# Substitutions in a minibinder against an archaeal Mrr domain protein

A phenylalanine in a loop between two helices marked this binding site, with aliphatic side chains beside it and a run of acidic residues close by. The target was the restriction endonuclease type IV Mrr domain-containing protein from a Thermoprotei archaeon, possibly just one domain of it.

Target sequence: MNAGIELELILNSFGWSDVEELVSEITIKHGFQVNRNYRFKLDNKRYEIDIVAVRRGLVLSIDCKRWRRIPPSSVKRIVEKHLARTKALAEKIIREKRLHKDLKEVIPVVITTLHPRVKFYLNVPIVPVRMLNNFLLELDIYKDELMKFKV

The binder had 91 residues and met the site mainly through its first two helices.

Starting binder: HLENYSEKEKKEIFQDMIDILRLLQRAIKKAANKSVPPSTFEHWFSVLAQLRDILKRVFEEDSPEYKKLYKMINETEKRLKKVSKLNKKRN

The two are predicted to dock like this:
């Protein structure tokens, strides 16, 4: 069996909170300040984002999915729901701009435990945990092509 | 004995093994302070055995990657044995 597949299976055997904790630690290693299970309200609707990560003017809105594979029929729904959360976060930042003067853009990201490479839907990156280090290292090279909300 | 992986693949495998070991070390630390089923410890020992097997198949013994991972696996196993014994004494 391919070592990469074996490592994916091992990673998938850990609980949700442990994987989310790993994602947070990797993200912190790349210079982000991380808020886990970030909750907020906008226009009487409640939102929760798994990880909100901030580095200078860049905000990452991260949704973590534990599925072994994201079925093609579910990709649209998952991404659109996360876009709605990220848009709401961006709107909250705009309305509270006095408190968030330095923030400039919010980028939605979906994390998964299974996939051989980074994939994109509506310019939203779908990043396997095993690829997260590389994704964050190269982020400045290609972030202009990613879905974003200016704030 | 050694499987054929590209340098890019070896870098990815190396980082994945580091990340899994960090996850496992955190889980073991949490288990030091609570009751954990014996099957969970059996699973964690199995993960370390699998990591040892992957280590031998992917990296040469004289490589910096092998030496680092070998040391981390051994340290993690040592802690796991200690915490497993503490857990048995609790119940």
């Amino acid at each position: 069996m391919n070592a990469g597949i074996e490592l994916e299976l091992i990673l998938n055997s850990f609980g949700w909170s442990d994987v989310e904790e790993l994602v947070s630690e990797i993200t912190i290693k790349h210079g982000f300040q991380v808020n886990r299970n970030y909750r907020f309200k906008l226009d009487n609707k409640r939102y929760e984002i798994d990880i909100v990560a901030v580095r200078r003017g860049l905000v990452l809105s991260i949704d973590c999915k534990r599925w072994r594979r994201i079925p093609p029929s579910s990709v649209k729904r998952i991404v659109e729901k996360h876009l709605a959360r990220t848009k709401a976060l961006a709107e909250k930042i705009i309305r509270e701009k006095r408190l968030h003067k330095d923030l400039k853009e919010v980028i939605p990201v979906v994390i998964t435990t299974l996939h051989p490479r980074v994939k994109f839907y509506l310019n939203v990156p779908i990043v396997p945990v095993r690829m997260l280090n590389n994704f964050l290292l190269e982020l400045d090279i290609y972030k202009d092509e990613l879905m974003k909300f200016k704030v | 004995h050694l499987e054929n992986y590209s340098e890019k693949e070896k870098k990815e495998i190396f980082q994945d093994m580091i990340d899994i070991l960090r996850l496992l070390q955190r889980a073991i630390k949490k288990a030091a302070n609570k009751s954990v089923p014996p099957s969970t410890f059996e699973h964690w020992f199995s993960v370390l055995a699998q990591l040892r097997d992957i280590l031998k198949r992917v990296f040469e013994e004289d490589s910096p990657e092998y030496k680092k991972l070998y040391k981390m696996i051994n340290e993690t196993e040592k802690r796991l044995k200690k915490v497993s014994k503490l857990n048995k004494k609790r119940n």

All structures and binding outcomes here were predicted by computer, and none was measured. Each mutant was made from, and compared with, the best design so far, called the incumbent.

## D19F+R22Q

In binder helix 1, D19 lay against target L22, while the binder's R22 sat near another positive charge, target K29. The prediction for D19F+R22Q against the target was strongly favorable, and this mutant became the incumbent.

The new F19 nestled among target L11, V19, L22, I26 and V129, and Q22 rested on target L22. An aromatic ring probably suited that hydrophobic pocket better than a carboxylate, while glutamine removed a likely repulsion. The two arrived together, so their shares of the gain could not be separated.

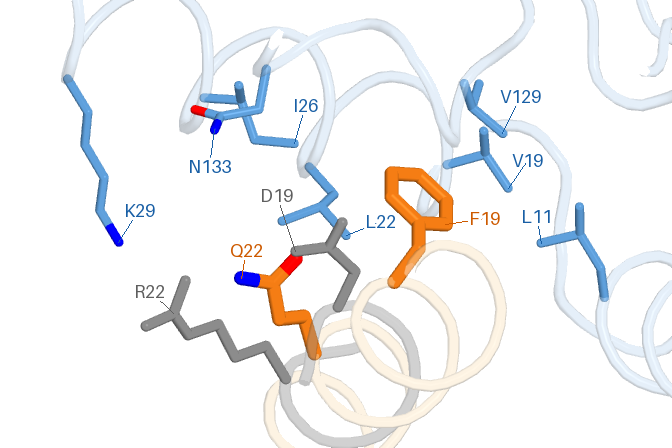
D19F+R22Q near target L11, V19, L22, I26, K29 and V129, with old side chains in gray, new ones in orange and target residues in blue. These views use one predicted model apiece and draw its polar contacts as dashes; the text counts only contacts that most of the models share.

## R26D

Binder R26, further along helix 1, touched target L22 and formed salt bridges with target E21 and E25. Once R26D was introduced, the binder was predicted to bind more weakly, so the incumbent stayed.

Aspartate lost those contacts and put a negative charge near target E25. Trading attraction for repulsion was the likely cost, and binder F19 also lost part of its packing.

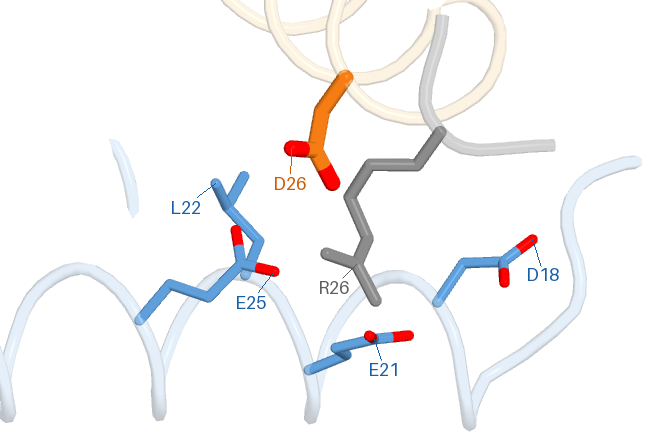
R26D beside target D18, E21, L22 and E25.

## R26Y

Tyrosine next replaced the same arginine, the partner of target E21 and E25. The R26Y mutation severely compromised predicted affinity and was dropped.

The ring lay against both glutamates and hydrogen-bonded to target E25, but the salt bridges and the contact with target L22 were gone. A rigid ring may have fitted this spot less well than a long, flexible chain.

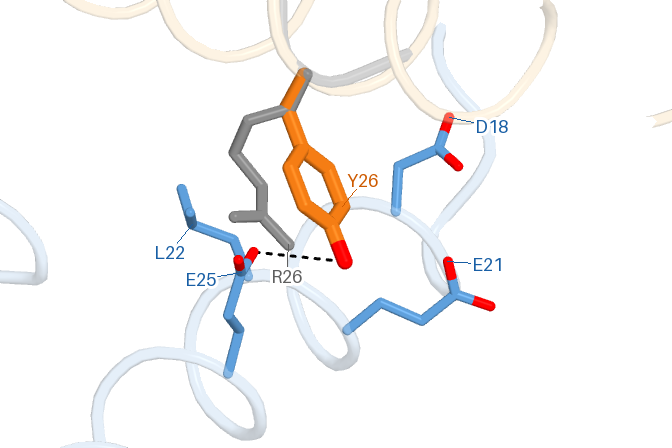
R26Y near target D18, E21, L22 and E25, with the old binder overlaid on the new pose.

## L24I+L51A

Binder L24 in helix 1 leaned on target F14, whereas L51 in helix 2 only grazed target L7 and I10. For this pair, the computed verdict was no appreciable effect, and the incumbent was retained.

Isoleucine still reached target F14, and alanine made no lasting contact with the target. The conservative swap apparently preserved the useful packing, while position 51 had little to lose at the interface.

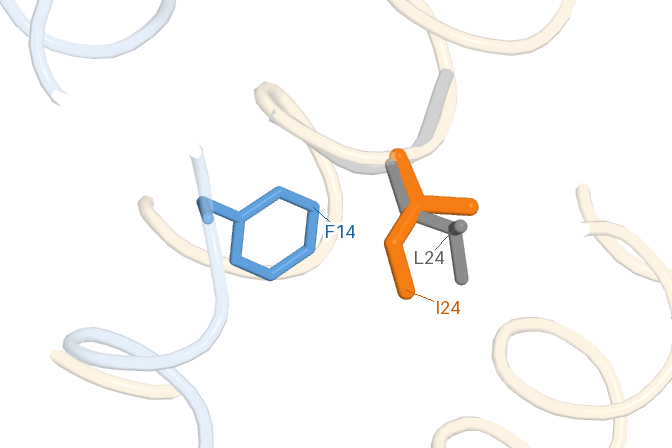
The L24I substitution beside target F14.

## K8W

Binder K8, early in helix 1, sat near the similarly charged target R117. With K8W in place, modelled binding was neither tighter nor weaker, and lysine was kept.

Tryptophan removed the charge pairing but found no stable partner. That repulsion, at the edge of the site, was presumably minor.

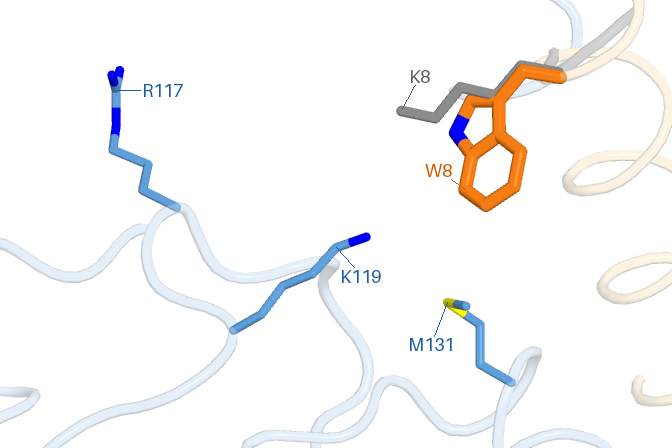
K8W with target R117, K119 and M131.

## I20F

Binder I20 sat in the middle of the helix 1 interface, touching target L7, I10, L11 and F14. The I20F mutation sharply reduced predicted affinity and was not carried forward.

Phenylalanine kept only target I10 and L11, and binder F19 and Q22 lost contacts too. The larger ring probably crowded a space that isoleucine already filled well.

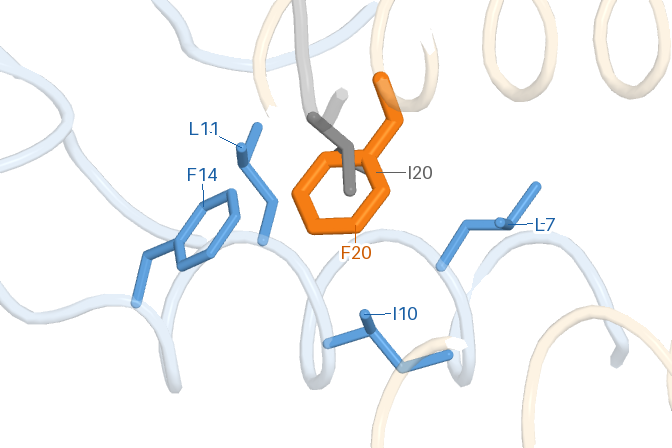
I20F among target L7, I10, L11 and F14.

## L23T+V47F

Binder L23 in helix 1 contacted target F14, D18, V19 and L22, and V47 in helix 2 touched target I10. The predicted effect of L23T+V47F was strongly unfavorable, leaving the incumbent in place.

Threonine held on to target F14 alone, while the new phenylalanine spread over target I10, S13 and F14. A shorter, polar residue may have left a gap, or the ring may have wedged the surfaces apart. Neither substitution was tested alone.

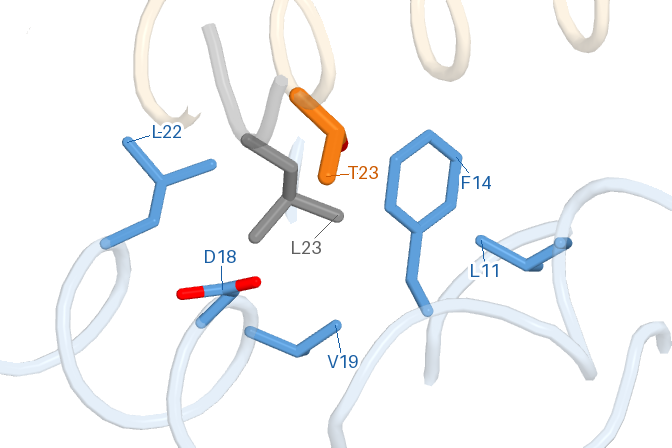
L23T with target L11, F14, D18, V19 and L22.

## Q15D

Binder Q15 in helix 1 rested against target R130. Once Q15D was introduced, the design became a weaker binder in the prediction, so glutamine stayed.

Aspartate gained a salt bridge to target R130, but binder D16 stopped packing against that arginine and binder F19 lost touch with target V19. The added ion pair may not have repaid the disturbance around it.

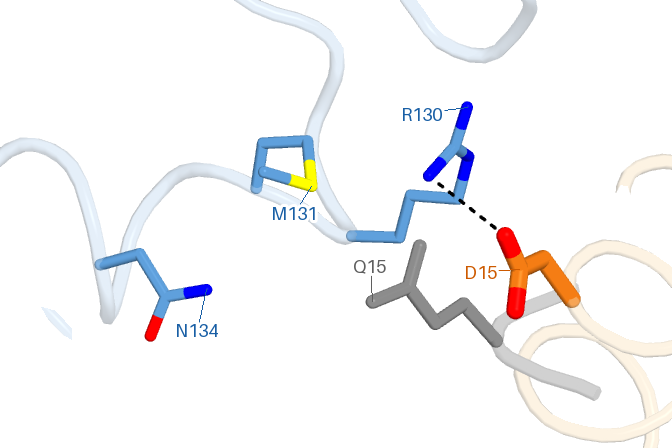
Q15D near target R130, M131 and N134.

## E12L

Binder E12, about a turn earlier in the helix, also lay against target R130. The E12L mutation left predicted affinity about the same and was not adopted.

Leucine kept that contact and added target P116. Extra hydrophobic contact at this rim seemed to be worth little.

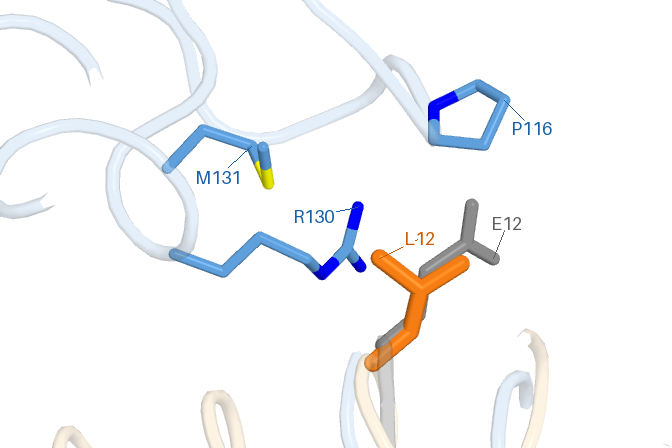
E12L beside target P116, R130 and M131.

## K11Q+E12R

In helix 1, binder K11 only brushed target N134, and its neighbor E12 touched target R130. The calculation showed essentially no effect of K11Q+E12R on binding, and the incumbent stood.

Glutamine made no persistent contact, while arginine lay along target P116 and R130. A charge reversal next to a target arginine might have been costly, so the result suggested that charge mattered little at position 12, unless the two substitutions offset each other.

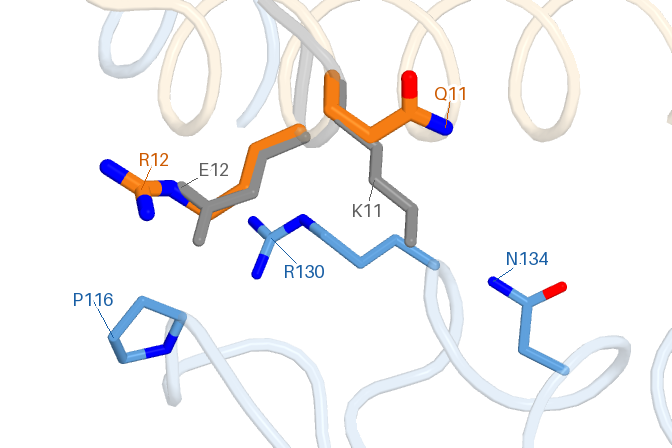
K11Q+E12R with target P116, R130 and N134.

## R26M

Methionine replaced binder R26, which had touched target L22 and paired with target E21 and E25. Once R26M was introduced, the binder was expected to bind about as tightly as before, and arginine remained.

Methionine settled against target D18, E21 and L22. Packing by this flexible, neutral chain apparently made up for the missing salt bridges, so a positive charge was not essential here.

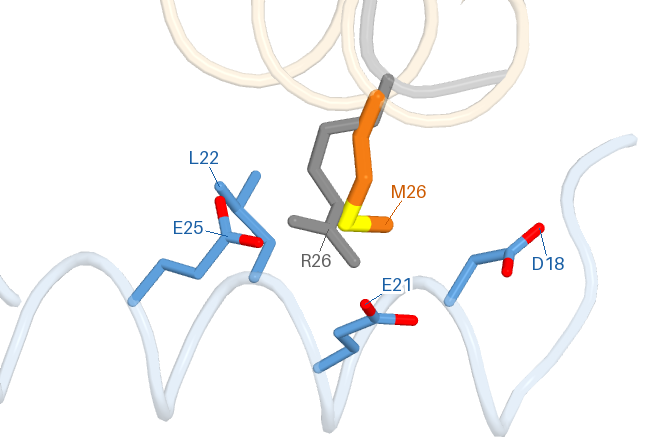
R26M near target D18, E21, L22 and E25.

## R26E

This substitution put glutamate in place of the binder arginine that bridged target E21 and E25. The R26E mutation compromised computed affinity and was discarded.

Like aspartate, glutamate lost the packing and brought a negative charge close to target E25. Both results pointed to repulsion from this acidic stretch, with no compensating contact.

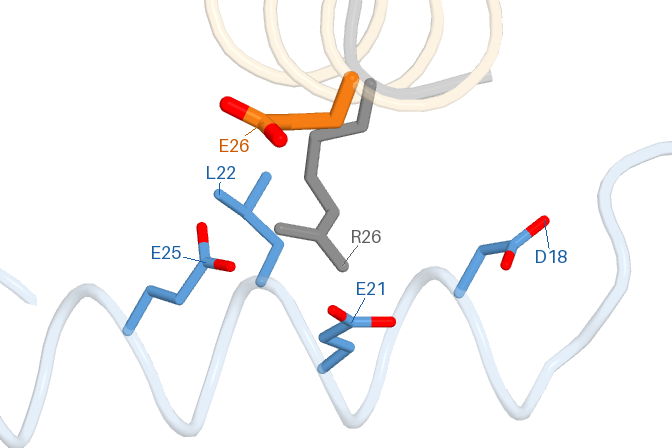
R26E alongside target D18, E21, L22 and E25.

## A27M

Binder A27 in helix 1 had no consistent contact with the target. The predicted effect of A27M was favorable, and this mutant became the incumbent.

Methionine reached target F14 and D18, probably covering surface that alanine was too short to meet. Nearby, binder V47 gained contact with target F14, and binder R26 lost contact with target L22.

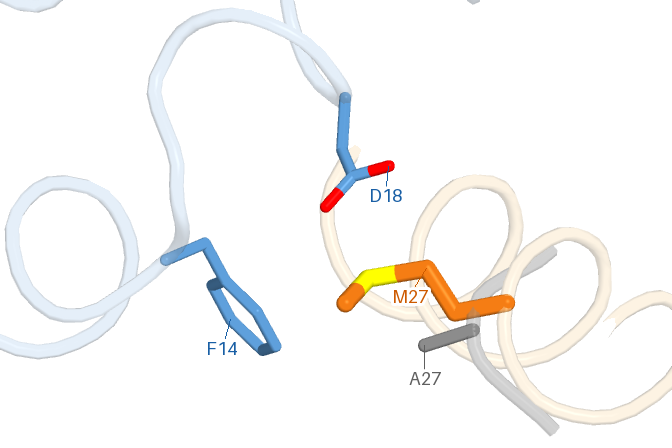
A27M next to target F14 and D18.

## R26M on the A27M background

Binder R26 now touched only target E21 and E25, with a salt bridge to each. Once R26M was introduced here, the binder was predicted to bind more tightly, and the substitution was carried forward.

Methionine lay across target D18, E21, L22 and E25, and binder K30 gained packing against target E21. The same substitution had been neutral earlier, possibly because arginine then still reached target L22, a contact that methionine now restored. A neutral substitution can be worth retesting after a neighbor changes.

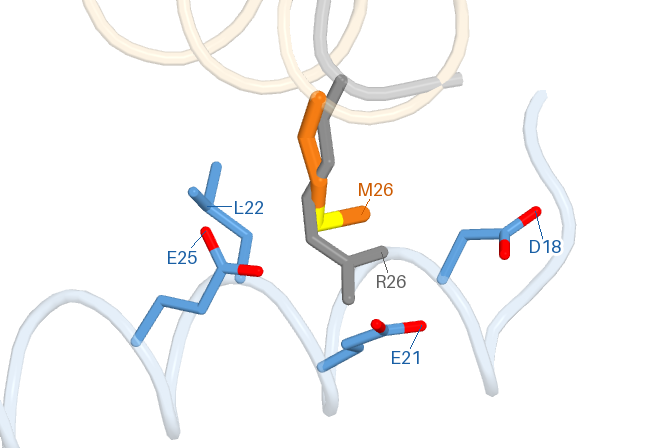
R26M in the A27M background, with target D18, E21, L22 and E25.

## Q15K+M26R

Binder Q15 touched target R130, while binder M26 covered target D18, E21, L22 and E25. The Q15K+M26R mutation lowered predicted affinity, so the incumbent was unchanged.

Lysine stayed against target R130. Arginine recovered its salt bridges but gave up target D18 and L22. Undoing the preceding gain could account for the decline, which left lysine's own effect uncertain.

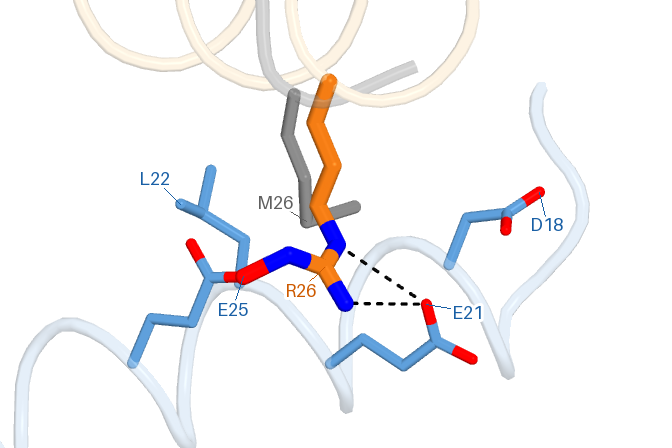
M26R facing target D18, E21, L22 and E25.

## F19M

Binder F19 occupied the pocket formed by target L11, V19, L22, I26 and V129. For binding to the target, F19M was modelled as unfavorable, and phenylalanine was kept.

Methionine reached only target L11 and V129. This single substitution suggested that hydrophobicity alone was not enough, and that the breadth of the ring helped fill the pocket.

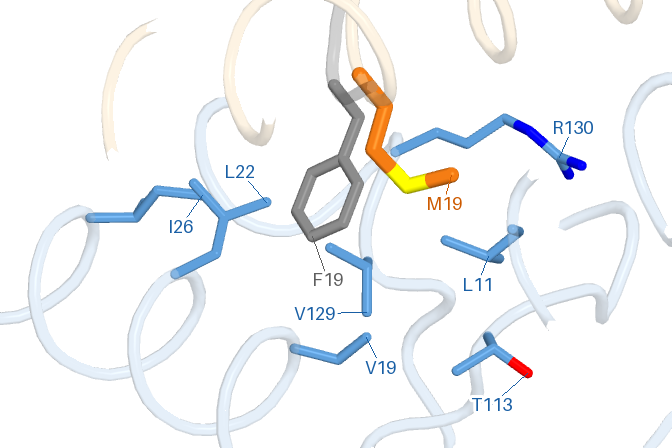
F19M among target L11, V19, L22, I26 and V129.

## E12A

Alanine replaced binder E12, which still lay against target R130. With E12A introduced, predicted binding was neither stronger nor weaker, and glutamate stayed.

Even alanine touched target R130. Together with the leucine and arginine mutants, this implied that the side chain at position 12 contributed little.

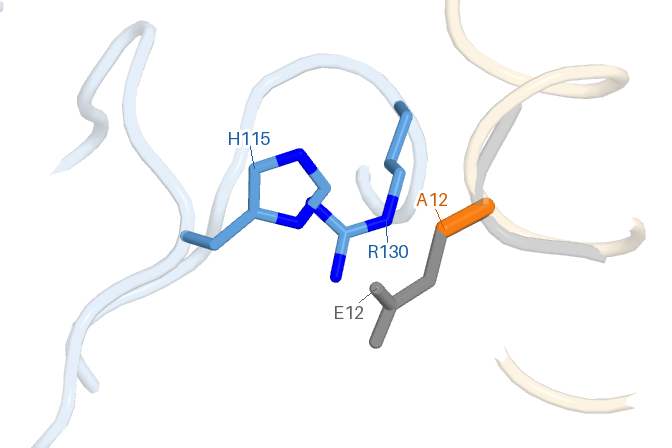
E12A near target H115 and R130.

## D19F+R22Q+R26M+A27M

The best design carried these four substitutions, all in helix 1. It was predicted to bind far better than the starting binder, and its interface was modelled with confidence.

Final binder: HLENYSEKEKKEIFQDMIFILQLLQMMIKKAANKSVPPSTFEHWFSVLAQLRDILKRVFEEDSPEYKKLYKMINETEKRLKKVSKLNKKRN

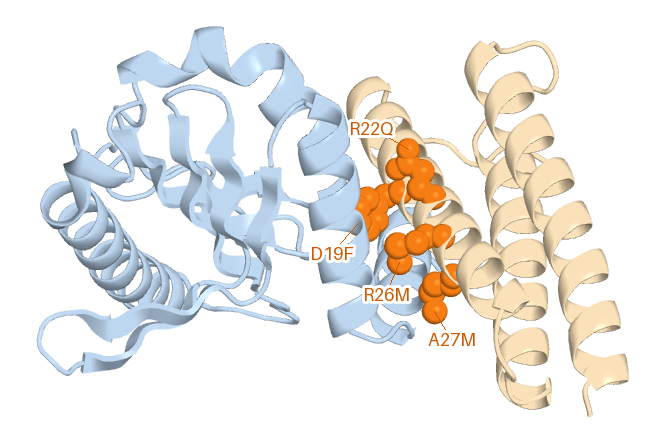
The final complex, with the target in pale blue, the binder in pale orange and the side chains from D19F+R22Q+R26M+A27M as orange spheres.

## What this target wanted from a binder

The predictions favored a closely fitted hydrophobic face on binder helix 1. Phenylalanine at 19 filled the pocket around target L11, L22 and V129, while binder I20, L23 and L24 supplied aliphatic packing. Long, flexible methionines at 26 and 27 extended that face over target L22, D18 and F14. Neutral glutamine at binder position 22 accompanied the first gain but was never tested alone.

Polar contacts framed this core in the model: binder D16 with target R130, binder K30 with target D18 and E21, binder H43 with target S13, and binder R57 with target E6. These binder residues were never varied, so their value remained untested. Binder positions 8 and 12 tolerated the substitutions tried.

The predictions disfavored aspartate at binder position 15, methionine at 19, phenylalanine at 20, an acid or tyrosine at 26, and the L23T+V47F pair. Overall, they favored side chains shaped to the available hydrophobic surface over extra bulk or additional salt bridges.